# A helical minibinder against CheD

The starting design was a minibinder of 79 residues that lay against its target mainly along its third helix. The target was the probable chemoreceptor glutamine deamidase CheD from an unclassified Nitrospirota bacterium. All structures and binding outcomes here were computed, and none came from an assay.

Target sequence: MSNSETLQEVYTGEVRSTRRATLVSNAIGSCIAVMMIDEFRQTGGIAHVMLPGSAERAQQDCPFRYAENAIEELIRQMKDLGSRQSDLVAVLAGGGNVLRRPDDTICSMNIGSVLAGLERRRVPVAASSLGGMQRRKVRLDLSTRRVFHTLGDGCEEVLWQAVL

Starting binder: MKVTLEDQLKVVQELKDSGLDKLYEQLKEQLEAADKDPDLYDDVHAYAWQKYFENADSPTAQKIATKLMRLIDIILAQR

Modelled complex:
């Protein structure tokens, strides 16, 4: 059904979900790609999180840049596609200090906020590729129900694959 | 309406004019890097966000971090 020719990119601060497309996020530095997959249904999505916490505290006009808002919206979209929250798992990639600043706290705050937000909503993390100093790319392929990642200049590798 | 590196550097120039030379040089360096590698603008935005909160005792630093984040939003919207 879907393949590389029907790619949809999820940019920073966006949340997209689908039953058919391949979703990608590129140029992932300190951001976190939160990939959410239904273990039983053909549904999945990506939230490309840029900032920790909640938009209400930060008074932002782009709420899905923030971990809490983006995770909540991704779950909402997955439910609209027919998923049950209890059937969802997450796969995470990002949190890399690509600016190489010794005083960077954004990477750790993003990782912590996403993990806490998922735990609070009882969505388990099935796999992750977090931290370091290298840029990442991710690809969520719903036709094969696989998540791929590329770390730095390395080859694309399977990060997670559904059992069924 | 393209936002140039010169436009970006004007936003942070007030930091230097206000004696915040270290923060100025850090942000200038990052903007210069992002001009050559636009994928870094998301990361520069997040770093400016961090600096906003770290500099609660400096209204100038907070003002400039806010202005820079808004300017980067314009750059990203033109992507």
């Amino acid at each position: 059904m879907s393949n590389s020719e029907t790619l949809q990119e999820v940019y920073t601060g966006e949340v997209r979900s689908t039953r058919r497309a391949t979703l990608v996020s590129n140029a992932i530095g300190s951001c976190i790609a939160v990939m959410m997959i239904d273990e039983f249904r053909q549904t999945g999505g990506i939230a490309h999180v840029m900032l920790p916490g909640s938009a209400e505290r930060a008074q932002q006009d782009c709420p899905f840049r923030y971990a809490e808002n983006a995770i909540e919206e991704l779950i909402r979209q997955m439910k609209d596609l027919g998923s049950r929250q209890s059937d969802l798992v997450a796969v995470l990639a990002g949190g890399g200090n690509v600016l190489r600043r010794p005083d960077d706290t954004i990477c750790s705050m993003n990782i912590g906020s996403v993990l806490a937000g998922l735990e609070r909503r009882r969505v388990p993390v099935a796999a992750s590729s977090l931290g370091g100093m290298q840029r990442r790319k991710v690809r969520l392929d719903l036709s094969t129900r696989r998540v791929f990642h590329t770390l730095g200049d390395g080859c694309e590798e399977v990060l997670w694959q559904a059992v069924l | 309406m393209k936002v140039t590196l010169e436009d970006q550097l004007k936003v942070v120039q007030e930091l230097k004019d206000s004696g915040l030379d270290k923060l100025y040089e850090q942000l200038k360096e990052q903007l210069e890097a992002a001009d050559k590698d636009p994928d870094l603008y998301d990361d520069v935005h997040a770093y400016a966000w961090q600096k906003y909160f770290e500099n609660a005792d400096s209204p100038t630093a907070q003002k400039i971090a806010t202005k820079l984040m808004r300017l980067i939003d314009i750059i990203l919207a033109q992507r």

On helix 3, the binder's Leu40 and Asp43 rested on the target's Val98 and Leu99, while Trp49 sat among the target's Leu51, Pro52, Tyr66, Ile106 and Met109. Salt bridges joined the binder's Glu29 to the target's Arg101, its Asp37 and Asp39 to Arg135, its Lys51 to Asp103, and its Asp73 to Arg65.

Each candidate was made from the best design at that point, called the parent, and compared with it.

## D37N and R79A

Together, D37N and R79A were predicted to weaken binding substantially, and neither was kept. The binder's loop residue Asp37 had formed a salt bridge with the target's Arg135, whereas the similarly sized but neutral Asn made no stable contact. Position 79, at the binder's end, had no lasting contact as either Arg or Ala. The lost charge pair was a plausible cause, although this candidate did not separate the changes.

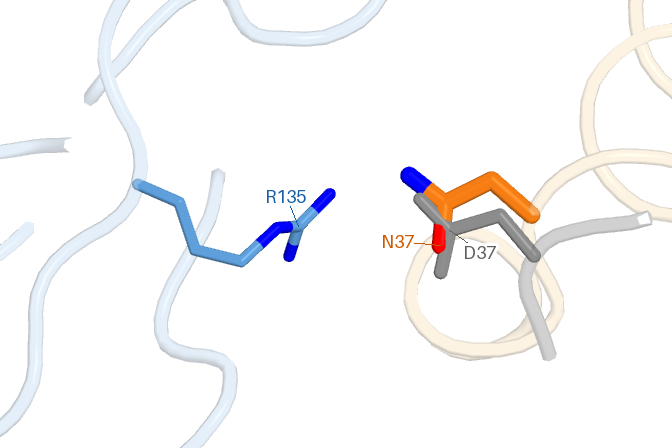
D37N near the target's Arg135, with the old side chain in gray, the new one in orange and the target in blue. Here and below, any dashes link polar atoms that lie close in one sampled model; the discussion ignores those that don't recur across predictions.

## D37E and Q50E

A large reduction in affinity was expected from D37E with Q50E, so the parent stayed. Glu37 preserved the salt bridge to the target's Arg135. On helix 3, Gln50 had hydrogen-bonded to the backbone of the target's Asp103 and Thr105. Glu50 kept a bond to Thr105 but lost those backbone bonds and paired with the target's Arg101, which lost its bridge to the binder's Glu29. A carboxylate cannot donate hydrogen bonds as an amide does, which may have mattered, though the longer side chain at 37 could also have contributed.

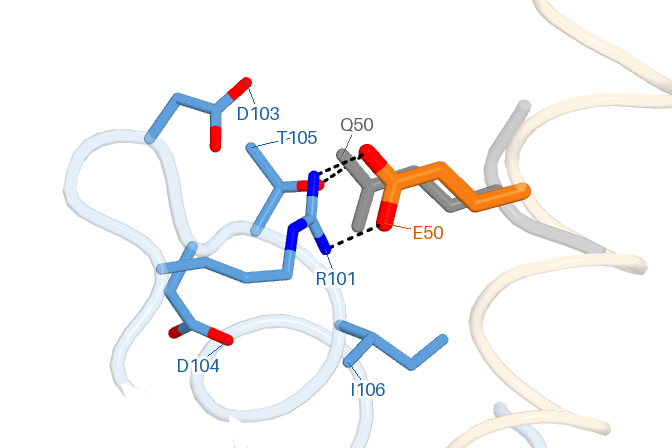
Q50E beside the target's Arg101 and the stretch from Asp103 to Ile106.

## Q8F

Q8F was predicted to strengthen binding, and this candidate became the parent. Position 8, in helix 1, made no steady contact with the target as Gln or Phe. Elsewhere, the binder's Asp42 gained packing against the target's Met50. The aromatic ring may have acted through the binder's own fold, but the contacts offered no clear explanation.

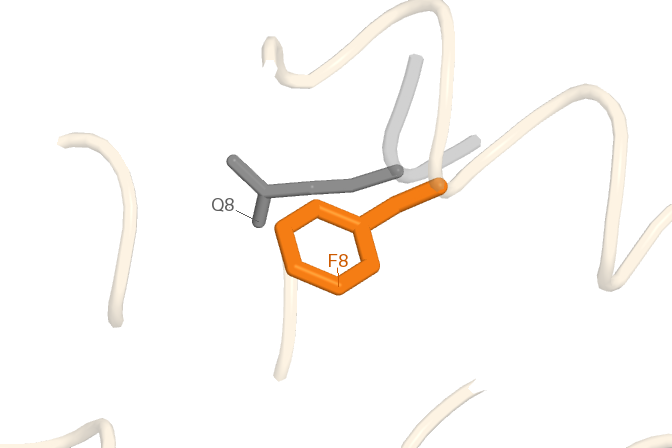
Q8F, with no target residue near enough to be drawn.

## Y47F and K51M

The helix 3 changes Y47F and K51M were expected to reduce affinity and were discarded. Tyr47 had lain against the target's Leu99, Arg101, Asp103 and Asp104, with a hydrogen bond to Asp103. Phe, lacking the hydroxyl, touched only Arg101. Met51 lost the salt bridge that Lys had made to the same Asp103. Both changes removed a polar partner of this target aspartate, so their shares of the loss were unknown.

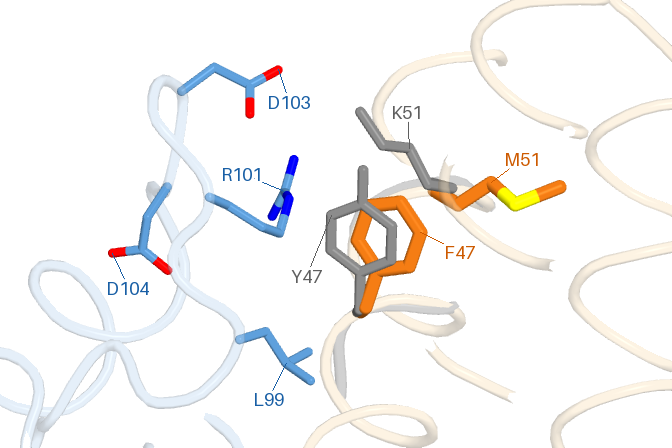
Y47F and K51M with the target's Leu99, Arg101, Asp103 and Asp104.

## L40F and E54A

Combining L40F with E54A was predicted to weaken binding greatly, and the parent was retained. In the parent, Leu40 had only grazed the target's Val98, Leu99 and Arg135, and Glu54, also on helix 3, had grazed its Asp103. The candidate could not be placed on the target with confidence, so its contacts could not be read. A bulky ring at 40 might have crowded the interface, but that remained a guess.

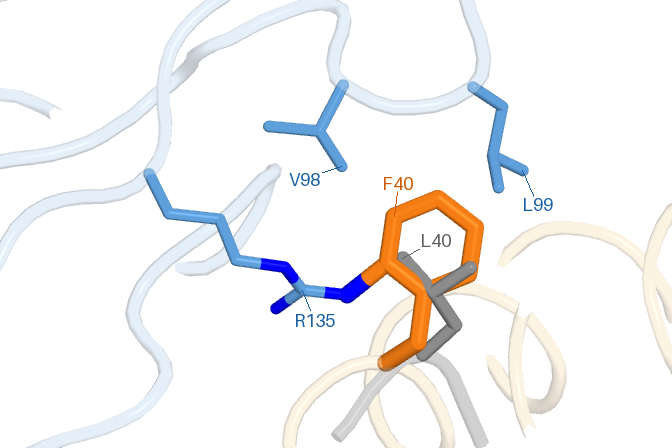
L40F near the target's Val98, Leu99 and Arg135.

## A33Q and H45Y

With A33Q and H45Y, affinity was expected to be enhanced, and both were carried forward. In helix 2, Ala33 had made no stable contact, and Gln just reached the target's Leu99. In helix 3, His45 had packed against the target's Met50 and hydrogen-bonded to its Arg65. Tyr kept both interactions and also packed against Arg65. An aromatic face suits arginine's flat, charged group, making this a reasonable source of the gain, though the pair did not isolate it.

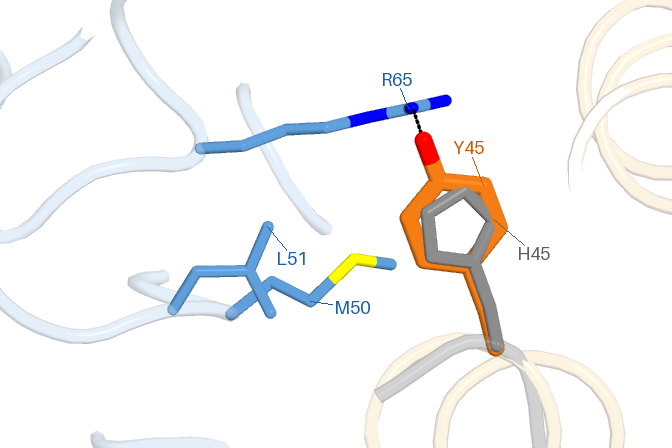
H45Y with the target's Met50, Leu51 and Arg65.

## D37R

On its own, D37R was predicted to weaken binding sharply, and it was dropped. The salt bridge from the binder's loop to the target's Arg135 gave way to a close approach of positive charges. The binder's Asp43 and the backbone of its Asp39 picked up Arg135, apparently without compensating, and its Tyr45 lost the hydrogen bond to the target's Arg65. This supported a preference for negative charge at 37, although the earlier Glu candidate showed that keeping it did not guarantee a good outcome.

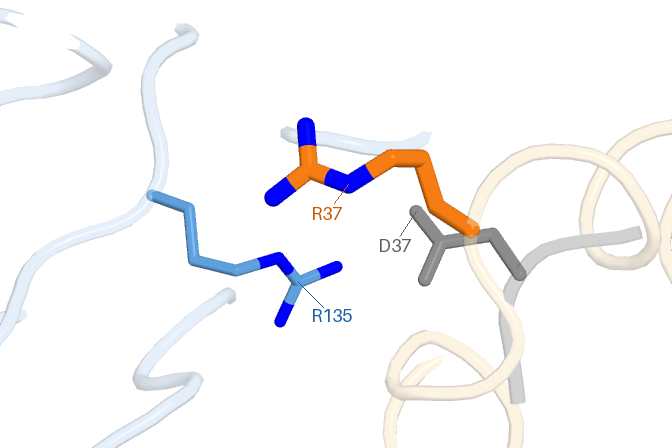
D37R beside the target's Arg135.

## Q30V

The change Q30V was expected to enhance affinity and was adopted. Both Gln and Val at this helix 2 position packed against the target's Leu99 and Arg101, so the differences lay with the neighbours. The binder's Glu29 now packed against Arg101, and its Gln33 packed against Leu99 and hydrogen-bonded to that residue's backbone. A compact, nonpolar side chain probably let the helix settle more closely onto this target loop.

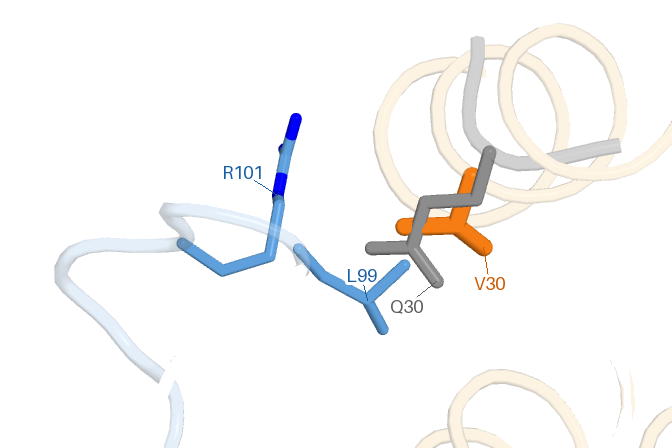
Q30V against the target's Leu99 and Arg101.

## Y47D and L76K

Weaker binding was predicted for Y47D with L76K, and neither went forward. Asp47 formed a salt bridge with the target's Arg101 but gave up the tyrosine's packing and its hydrogen bond to the target's Asp103. In helix 4, Leu76 had brushed the target's Met50 and Arg65, and Lys put a positive charge close to that arginine. Either the missing ring or the repulsion could have been responsible.

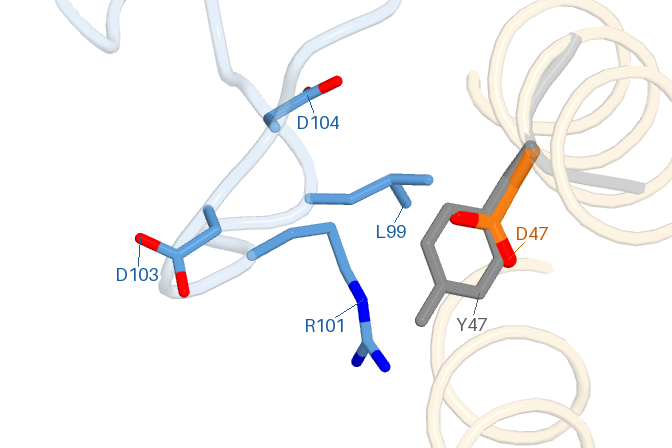
Y47D among the target's Leu99, Arg101, Asp103 and Asp104.

## V44W and A46S

V44W and A46S, both on helix 3, were expected to reduce affinity considerably and were not kept. Val44 had packed against the target's Leu99, which the much larger Trp hardly touched. Ser46 retained alanine's contact with the target's Ile106 and added a hydrogen bond to the backbone of its Met50. Nearby, the binder's Tyr45 and Trp49 lost packing against the target's Arg65 and Met109, respectively. The helix may have been unseated by extra bulk, a hydroxyl in a nonpolar spot, or both.

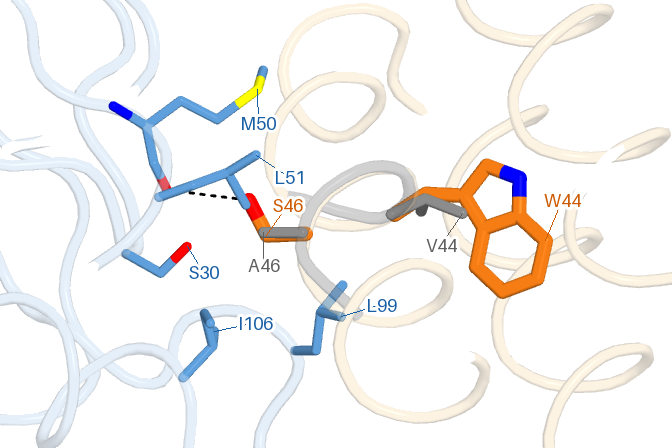
A46S and V44W with the target's Ser30, Met50, Leu51, Leu99 and Ile106.

## Q33A

Restoring alanine through Q33A was predicted to leave binding about the same, and the parent kept Gln33. The glutamine's packing against the target's Leu99 and its hydrogen bond to that backbone both disappeared. These contacts therefore seemed to be worth little, which pointed to H45Y as the likelier source of the earlier paired gain.

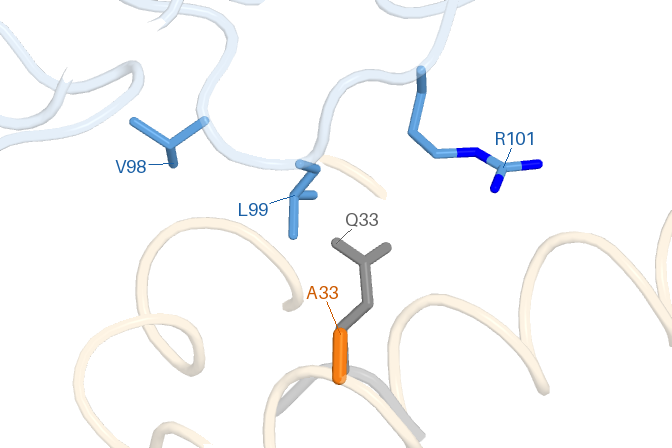
Q33A near the target's Val98, Leu99 and Arg101.

## Y47D

Made alone, Y47D was expected to reduce affinity and was again set aside. Asp47 still touched the target's Leu99 and Arg101 and formed a salt bridge with the latter, but it lost tyrosine's contacts with the target's Asp103. The binder's Glu29 lost its own bridge to Arg101, and its Gln26 lost a hydrogen bond to Asp103. The new charge pair thus appeared merely to replace an existing one. This change was enough for a predicted loss without L76K, whose own effect remained unknown.

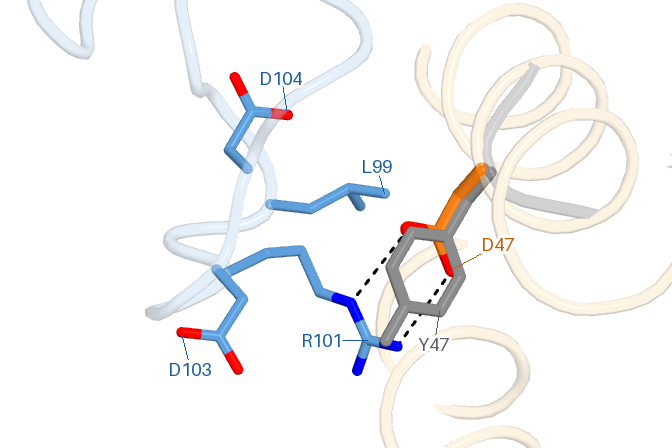
Y47D with the target's Leu99, Arg101, Asp103 and Asp104.

## Q33L

Little difference in affinity was expected from Q33L, and the parent stood. Leu could not make glutamine's hydrogen bond to the backbone of the target's Leu99, and it only skimmed Leu99 and the target's Arg101. With Ala, Gln and Leu all faring similarly, binder position 33 appeared tolerant.

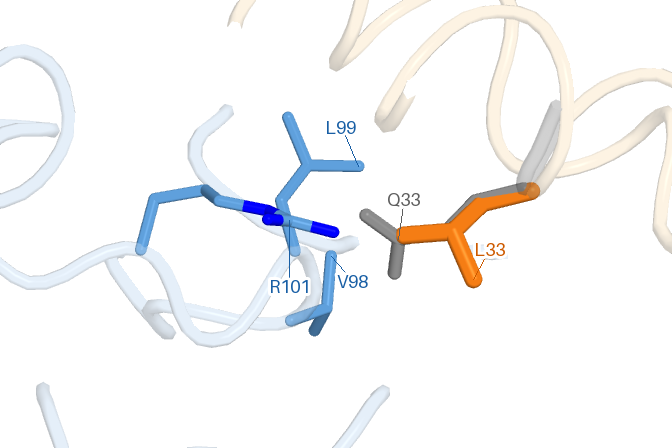
Q33L near the target's Val98, Leu99 and Arg101.

## E29D

E29D left predicted binding essentially unchanged and was not adopted. The shorter acid on helix 2 kept the salt bridge to the target's Arg101 but no longer packed against it. That additional packing seemed dispensable as long as the charge pair remained.

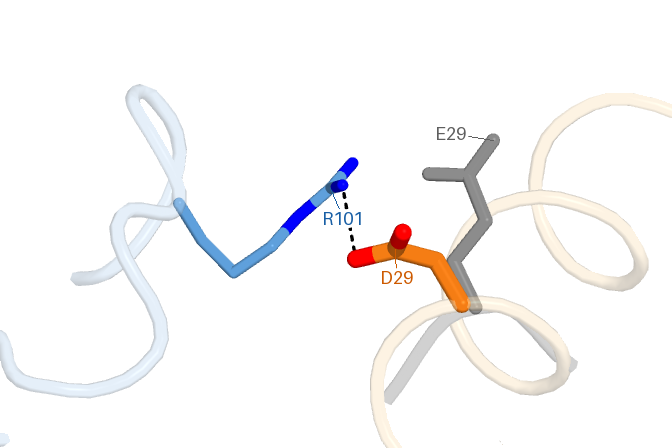
E29D beside the target's Arg101.

## V30L

V30L was predicted to weaken binding markedly, so Val30 stayed. Leu packed against the same target residues, Leu99 and Arg101, but other helix 2 contacts fell away. The binder's Gln26 and Gln33 lost their hydrogen bonds to the target's Asp103 and Leu99, and its Glu29 stopped packing against Arg101. Leu reaches farther than Val, as the original Gln did, and may have held the helix off the loop. Being nonpolar was evidently not enough.

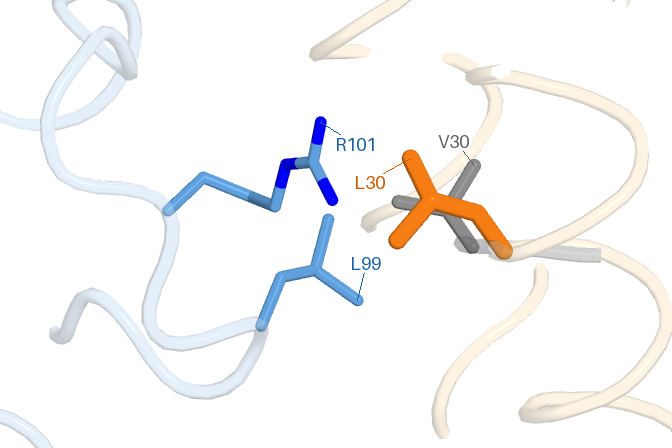
V30L against the target's Leu99 and Arg101.

## V30G and M69R

The candidate carrying V30G and M69R was expected to reduce affinity and did not replace the parent. Without a side chain, Gly30 lost valine's packing against the target's Leu99 and only grazed its Arg101. Position 69, in helix 4, had no stable target contact as Met or Arg. Glycine may have left a gap or loosened helix 2, though an indirect effect of M69R could not be excluded.

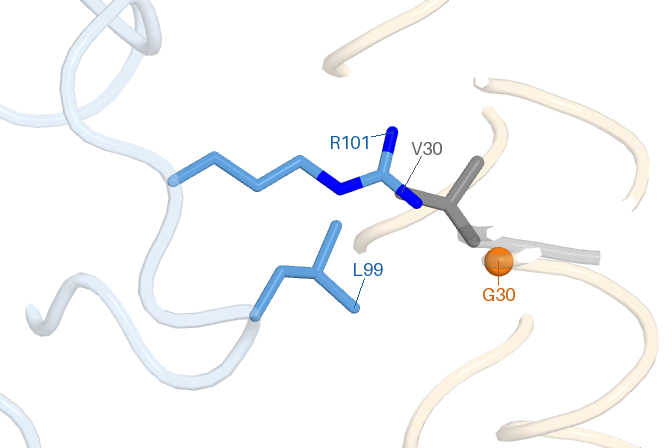
V30G near the target's Leu99 and Arg101.

## V44Q

For V44Q, the prediction was much weaker binding, and the parent was kept. Gln44 still packed against the target's Leu99 and added a hydrogen bond to its Arg101. However, the binder's Val30 lost its packing against Leu99, Glu29 lost its packing against Arg101, and Gln26 lost its bond to the target's Asp103. Together with the Trp candidate, this suggested that side chains larger than Val at 44 disturbed the fit around the target loop.

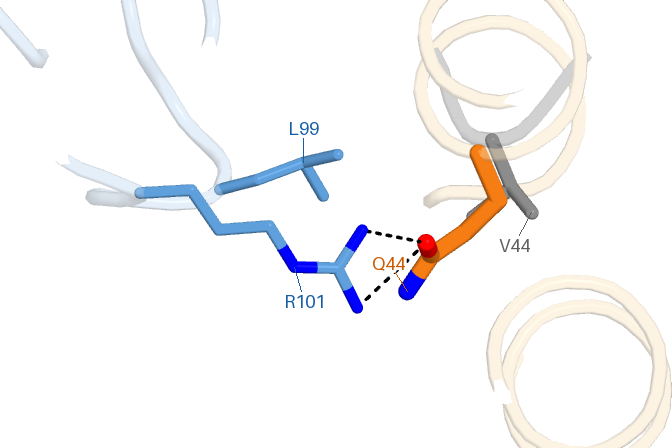
V44Q with the target's Leu99 and Arg101.

## The overall best design

The best design carried Q8F, Q30V, A33Q and H45Y. It was predicted to bind far more strongly than the starting design, and its interface was modelled with confidence.

Final binder: MKVTLEDFLKVVQELKDSGLDKLYEQLKEVLEQADKDPDLYDDVYAYAWQKYFENADSPTAQKIATKLMRLIDIILAQR

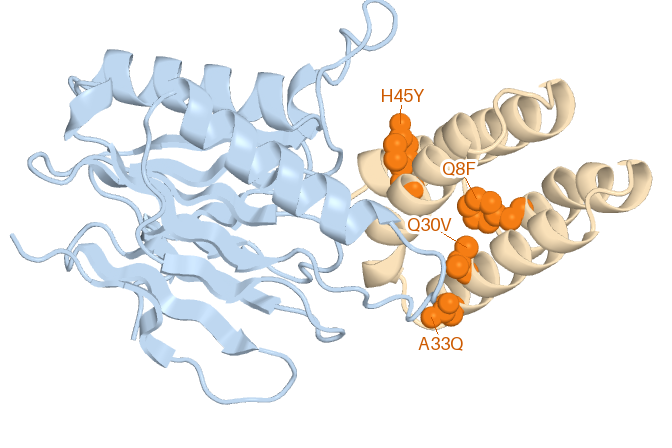
The whole final complex, with the target in pale blue, the binder in pale orange and the side chains that differed from the start as orange spheres.

## What the predictions favored

Helix 3 carried most of the modelled interface. The binder's Trp49 occupied the target's largely hydrophobic patch around Leu51, Tyr66 and Ile106, and its Asp42 and Asp43 hydrogen-bonded to the target's Thr12 and Ser30. These residues were never varied.

Against the target's Leu99 and Arg101, the predictions favored compact, nonpolar Val at binder positions 30 and 44. They favored Tyr at 45, beside the target's Met50 and Arg65, and Tyr at 47, reaching the target's Asp103. The binder's Gln50 and Lys51 also gave that acidic loop hydrogen-bond donors, although they were changed only in pairs. Acids faced the target's arginines: Asp37 at Arg135, Glu or Asp at 29 at Arg101, and the untested Asp73 at Arg65. Binder position 33 was permissive, and Phe8 helped for reasons that remained unclear.

The predictions disfavored longer side chains at binder positions 30 and 44, a positive charge facing the target's Arg135, and trading the ring of Tyr47 for an acid. New hydrogen bonds and salt bridges repeatedly failed to improve predicted binding when existing contacts were lost along the way.